# Reshaping a nanobody against an ABM domain-containing protein

The surface this nanobody covers is a stretch of β-strands and neighbouring loops, where hydrophobic side chains lie among charged ones. It belongs to an ABM domain-containing protein from Alphaproteobacteria. Every structure and binding effect here is computed, not measured.

Target: MIVRTWMAYAKPDNARAYRDHLTAHVIPKLQKLHGFEGLELCSAQRGDLVELLVISRWESMDAVKAFAGPKPERAVVEPGAQAVLEEFDDVVFHYEVALDAPGA

Starting nanobody: EVQLVESGGGVVQPGGSLRLSCAASGSILIIYKAAWYRQAPGKQRELVALINAAGNTFSADSVKGRFTISRVNAKDTVYLQMNSLRPEDTALYYCYMFVFIGPSAYKYWGQGTLVTVSS

Numbering runs sequentially along each chain, not by an antibody scheme. Each step makes replacements in the template, the best binder so far, and is judged against it.

## Step 1: F98H+P103H

What would you expect F98H+P103H to do to binding?

Prediction: Probably weaken it greatly. In the template's CDR3, F98 rests against target Y9 and E87, and P103 against the target's G47–D48 loop. The variant has no reliable pose, and either histidine could be responsible.

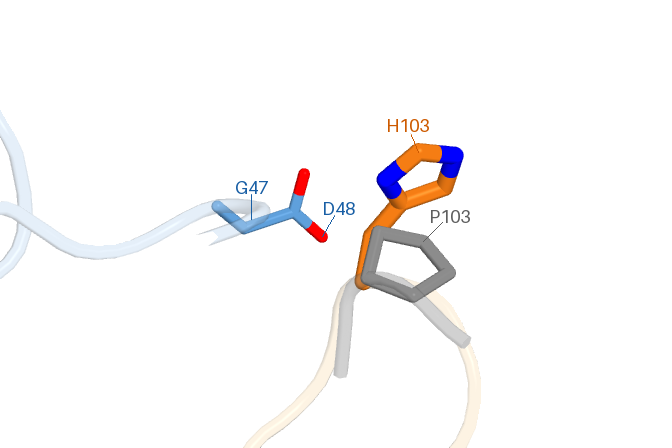
P103H overlaid on the template's pose near target G47 and D48, with the old side chain gray, the new orange and the target blue. Only one of the repeated predictions is pictured each time, with dashes for its possible hydrogen bonds; the discussion ignores those that don't recur across predictions.

## Step 2: Y32R+F58Y

Would Y32R+F58Y make the binder better?

Prediction: Probably, yes. In CDR1, R32 gives up the tyrosine's contact with target Y9 but forms a salt bridge to E51, which may offset sitting beside the positive R46. In CDR2, Y58 keeps target V91 and F93 while leaving E73. Both replacements enter the template.

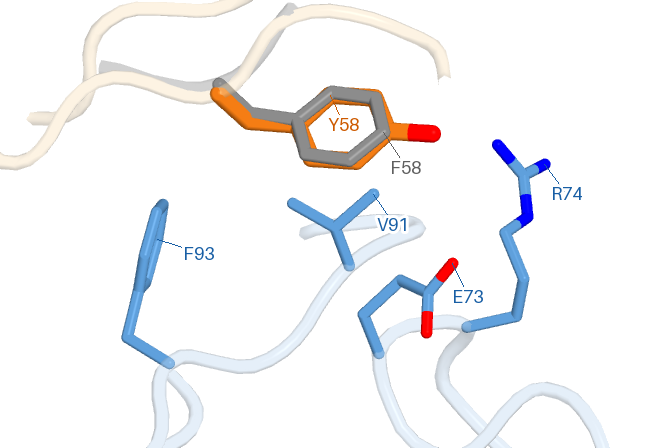
F58Y with target E73, R74, V91 and F93.

## Step 3: L50V

Is L50V an upgrade?

Prediction: No, a large downgrade. L50 in CDR2 leans on target V91, and with valine no dependable pose emerges. The shorter, β-branched side chain may fit this hydrophobic spot poorly.

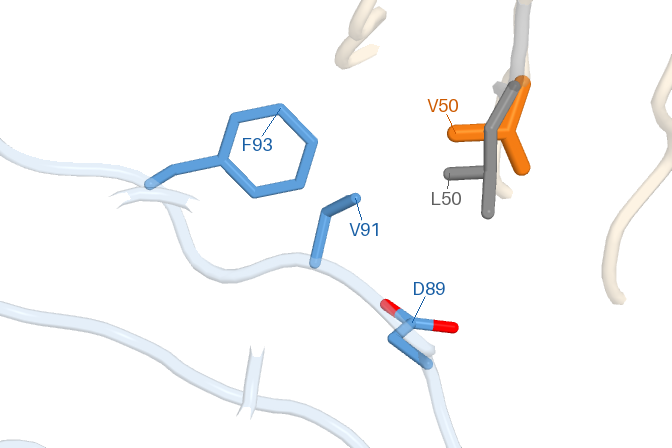
L50V overlaid on the template's pose near target D89, V91 and F93.

## Step 4: Y96H+K107Y

How might Y96H+K107Y affect binding?

Prediction: Probably weaken it sharply. Both CDR3 positions face target E87. H96 loses the tyrosine's hydrogen bond and packing there, while Y107 trades the lysine's salt bridge for a hydrogen bond. A looser hold on E87 is a plausible cause.

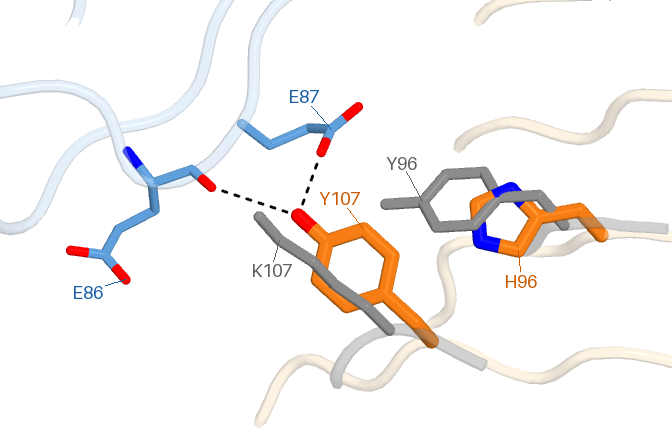
K107Y and Y96H with target E86 and E87.

## Step 5: Y58K

Would Y58K improve the binder?

Prediction: Probably not; it looks far worse. Y58 lies against target V91 and F93, and the lysine variant finds no convincing pose. A flexible, charged chain likely cannot stand in for a ring on this nonpolar patch.

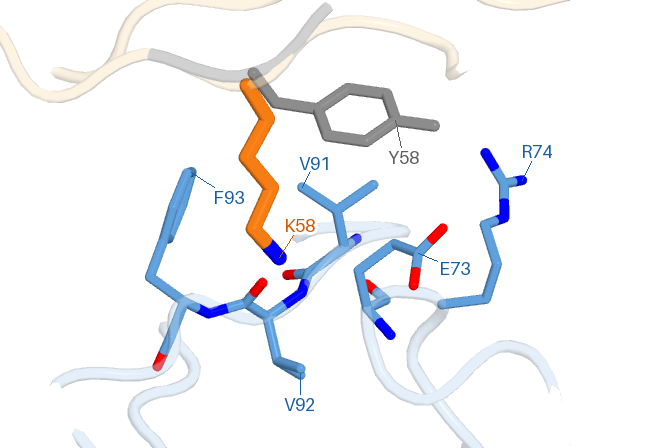
Y58K overlaid on the template's pose near target V91 and F93.

## Step 6: F100W+P103S

Is F100W+P103S an upgrade?

Prediction: No, a downgrade. In CDR3, W100 keeps the phenylalanine's contacts with target R46 and L49, adding Y9 and a hydrogen bond to the R46 backbone. S103 preserves the backbone bond to target D48. These contacts do not explain the decline.

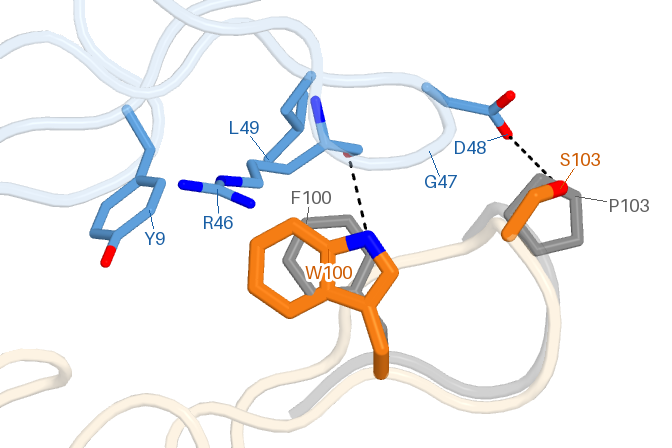
F100W and P103S with target Y9, R46, G47, D48 and L49.

## Step 7: L50I+S104A

What should L50I+S104A do to binding?

Prediction: Probably weaken it. I50 still meets target V91, and CDR3 position 104 only grazes D48 either way. Binder R32 loses its packing on target R46 but gains a hydrogen bond to Y9. As with valine, β-branching at 50 may fit badly, though this pair cannot establish that.

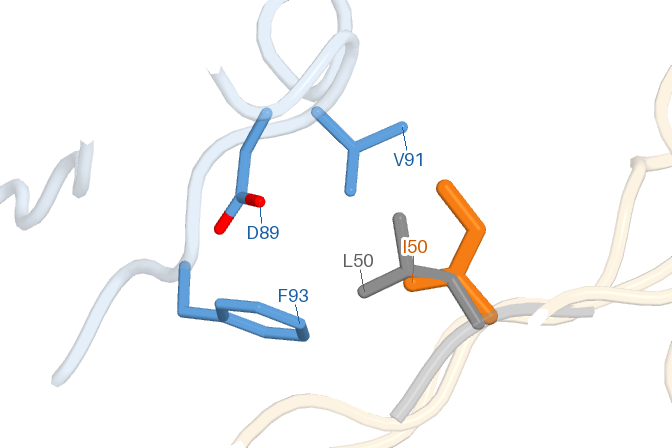
L50I with target D89, V91 and F93.

## Step 8: F98W+S104N

Would F98W+S104N make a better binder?

Prediction: Probably not; it looks much worse. W98 adds target L49 to the phenylalanine's Y9 and E87, while N104 stays peripheral. However, binder A105 loses target L49, R32 loses its packing on R46, and K107 loses its bond to the E86 backbone. The larger ring may displace its neighbours.

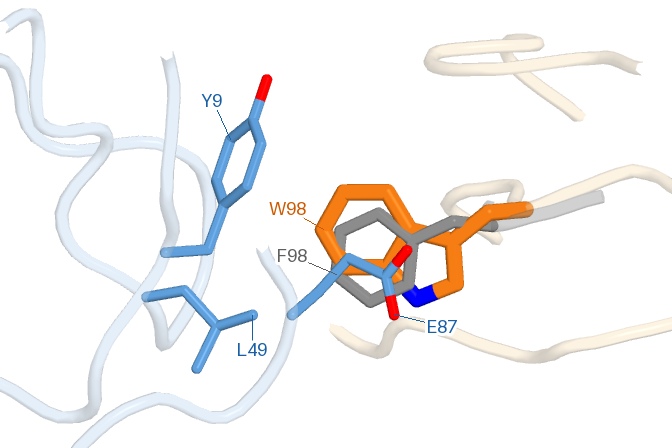
F98W with target Y9, L49 and E87.

## Step 9: T57E

Is T57E an upgrade?

Prediction: Yes, an upgrade. This CDR2 position only brushes target F93 before and after, so direct contacts do not account for the gain. E57 joins the template.

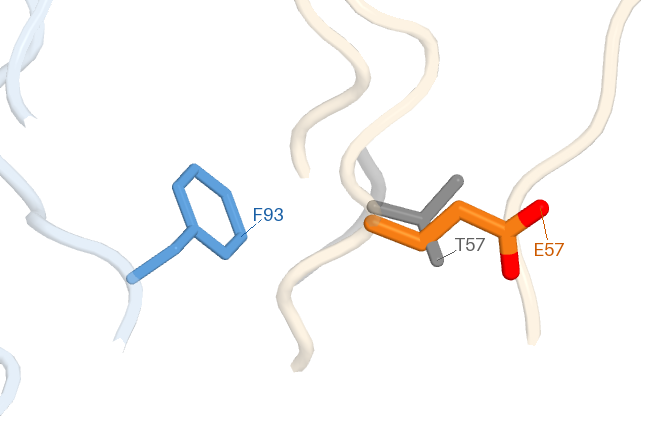
T57E with target F93.

## Step 10: R32Q+F100P

What do you expect from R32Q+F100P?

Prediction: Probably much weaker binding. Q32 touches target Y9 but reduces the E51 salt bridge to a hydrogen bond. P100 still meets target R46 and L49, yet the backbone bond to D48 shifts from binder position 103 to 100, and binder N52 releases target D89. Lost charge and a reshaped CDR3 could both contribute.

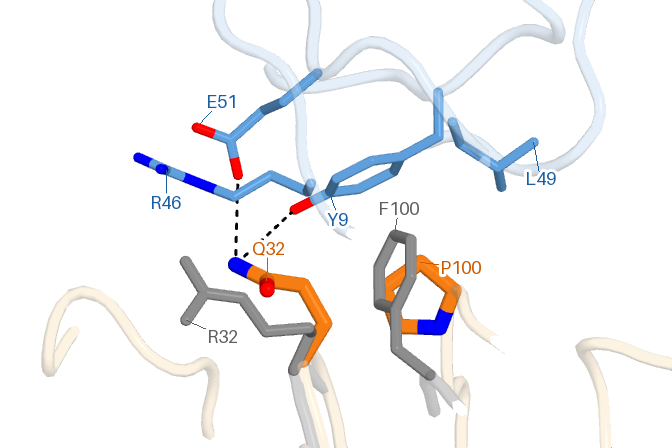
F100P and R32Q near target Y9, R46, L49 and E51, with the old binder overlaid on the new pose.

## Step 11: E57R+F100M

Would E57R+F100M improve the binder?

Prediction: Probably not; it looks unchanged. Position 57 stays marginal despite the reversed charge. M100 gives up the ring's packing on target R46 and L49, but binder F98 picks up L49, perhaps compensating.

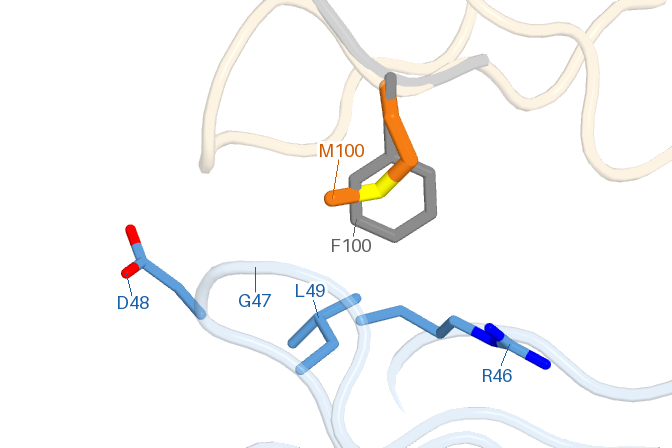
F100M with target R46, G47, D48 and L49.

## Step 12: P103T

Is P103T an upgrade?

Prediction: No, more of a sidegrade. Threonine keeps the contact with target G47 and the backbone bond to D48, and adds another hydrogen bond to D48. Main-chain pairing does not need proline, which may explain the tolerance.

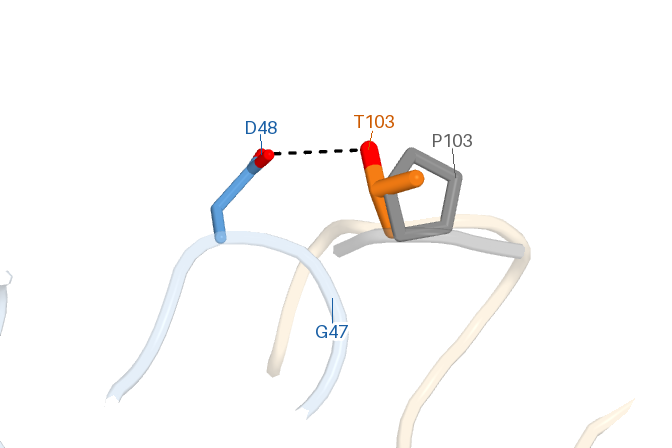
P103T with target G47 and D48.

## Step 13: N56V+F98L

How would N56V+F98L change binding?

Prediction: Probably weaken it severely. N56 in CDR2 touches target F93 and hydrogen-bonds to Y95, while F98 covers Y9 and E87. Valine cannot make that side-chain bond and leucine lacks the ring, but with no trustworthy pose their effects are inseparable.

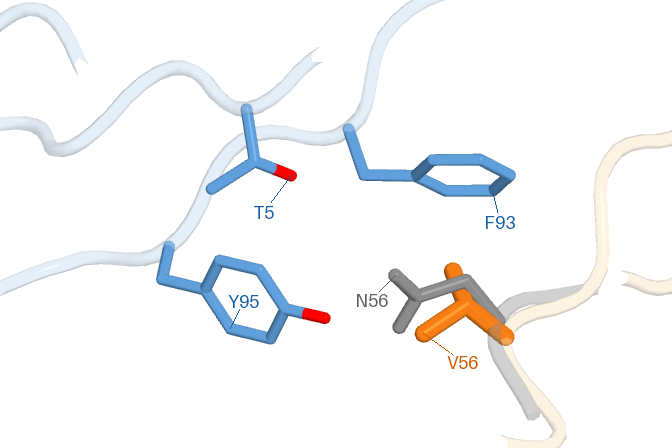
N56V overlaid on the template's pose near target T5, F93 and Y95.

## Step 14: A53N+Y96K

Would A53N+Y96K make the binder better?

Prediction: Probably not; it looks far worse. A53 in CDR2 skims target M7, Y9 and E51, and Y96 bonds to E87. No settled pose emerges, although lysine complements E87 in charge. Crowding at 53 or the missing tyrosine could be responsible.

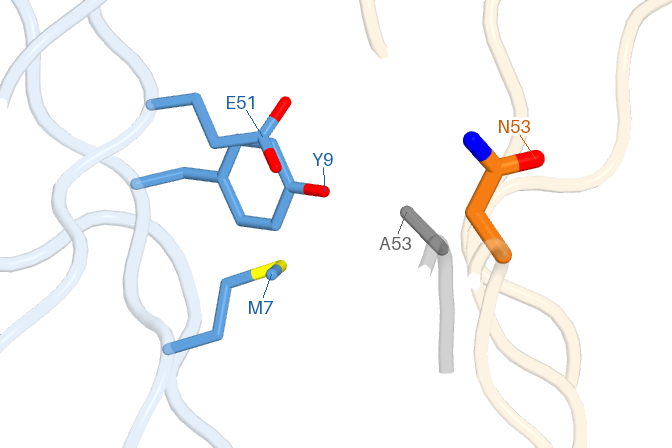
A53N with target M7, Y9 and E51.

## Step 15: N56Y

Is N56Y an upgrade?

Prediction: No, a steep downgrade. Tyrosine lies against target F93 and Y95 but loses the asparagine's hydrogen bond to Y95. Binder K33 and Y96 also stop packing on target E87, suggesting that the bulky ring shifts the interface.

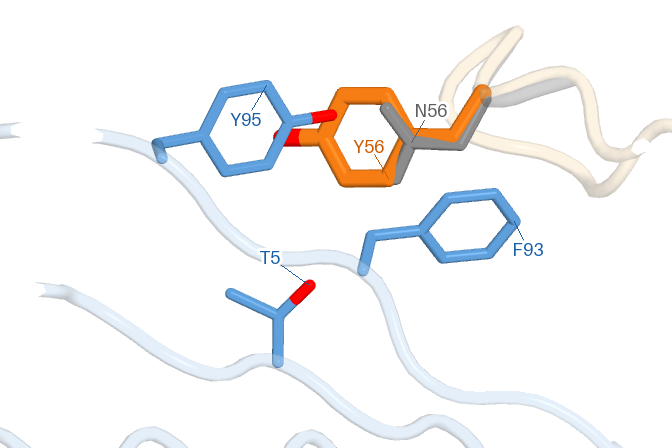
N56Y with target T5, F93 and Y95.

## Step 16: R32K

What might R32K do to binding, if anything?

Prediction: Probably nothing. Lysine stops packing on target R46 but retains the E51 salt bridge, and binder F100 gains target Y9. The positive charge seems to matter more than which residue carries it.

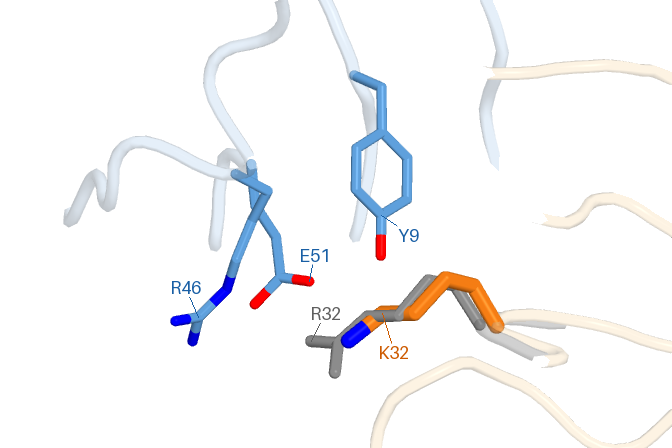
R32K with target Y9, R46 and E51.

## Step 17: A54L+P103D

Would A54L+P103D improve the binder?

Prediction: Probably, yes. In CDR2, L54 packs against target M7, which alanine hardly reached. D103 keeps target G47 and the D48 backbone bond, though it puts two negative charges close together. The hydrophobic contact is a plausible source of the gain, but neither replacement is tested alone. Both enter the template.

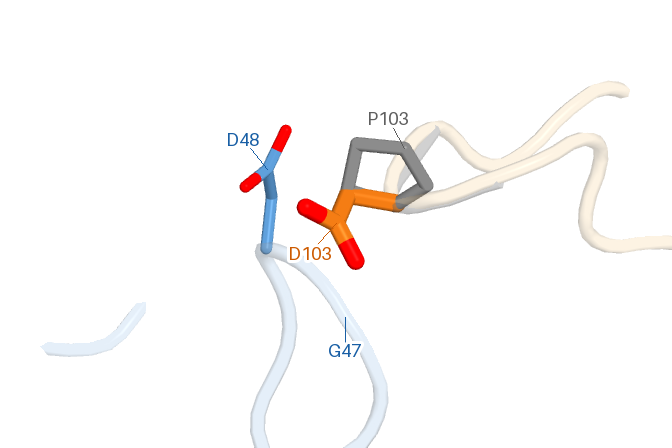
P103D with target G47 and D48.

## Step 18: N52D+F100N

Is N52D+F100N an upgrade?

Prediction: No, a major downgrade. In CDR2, N52 touches target M7 and hydrogen-bonds to D89; aspartate loses both and faces D89 with like charge. N100 loses the ring's packing on target R46 and L49, and binder R32 loses its E51 salt bridge. Repulsion and lost packing may both contribute.

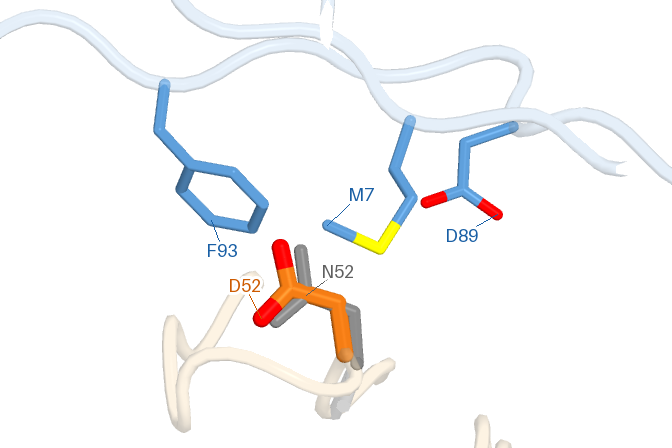
N52D with target M7, D89 and F93.

## Step 19: Y96H

What would Y96H do to binding?

Prediction: Probably weaken it. Histidine makes no lasting target contact, apparently too short to reach E87 as tyrosine does, and binder L50 slips off target V91. This suggests Y96H explains part of the loss in step 4.

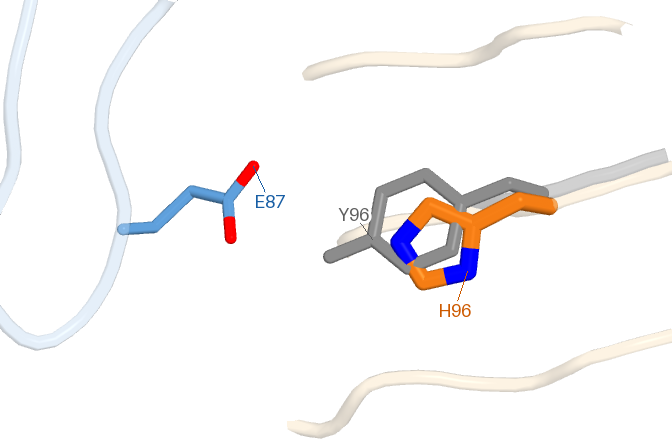
Y96H with target E87.

## The resulting design

The best design comes from step 17 and carries Y32R+A54L+T57E+F58Y+P103D. It is predicted to bind far better than the starting nanobody, with a confidently modelled interface.

Final nanobody: EVQLVESGGGVVQPGGSLRLSCAASGSILIIRKAAWYRQAPGKQRELVALINALGNEYSADSVKGRFTISRVNAKDTVYLQMNSLRPEDTALYYCYMFVFIGDSAYKYWGQGTLVTVSS

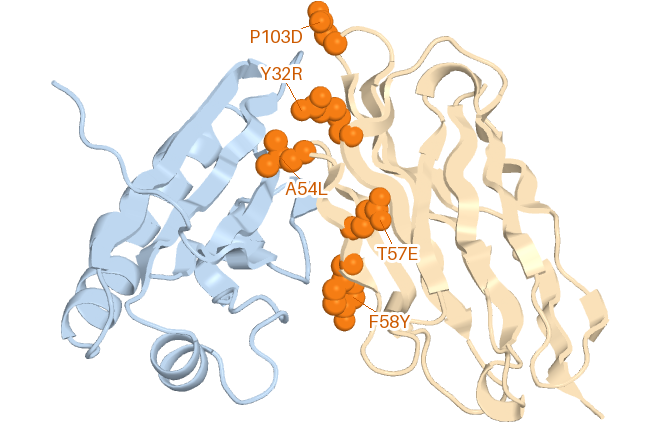
The final complex, with the target pale blue, the binder pale orange and the side chains that differ from the start as orange spheres.

## What this target wants

The predictions favor complementing the target's acidic residues. Binder K33, Y96 and K107 converge on target E87, while K33 and the neutral N52 engage D89. Arginine or lysine at binder position 32 pairs with target E51.

They also favor well-fitted nonpolar contacts: binder L50 and an aromatic ring at 58 on the target's V91/F93 patch, L54 on M7, and F98 on Y9. Binder N56 supplies a compact hydrogen-bonding partner for target Y95. Binder F100 covers target R46 and L49, although methionine appears tolerable alongside E57R. Position 103 pairs with target D48 through its backbone and accepts proline, threonine or aspartate.

The clearest things to avoid in the binder are valine at 50, tyrosine at 56, lysine at 58 and histidine at 96. Replacing F98 or putting an acid at 52 also looks risky, though that evidence comes only from paired replacements. Extra contacts alone do not ensure better predicted binding, as the larger rings at 98 and 100 illustrate.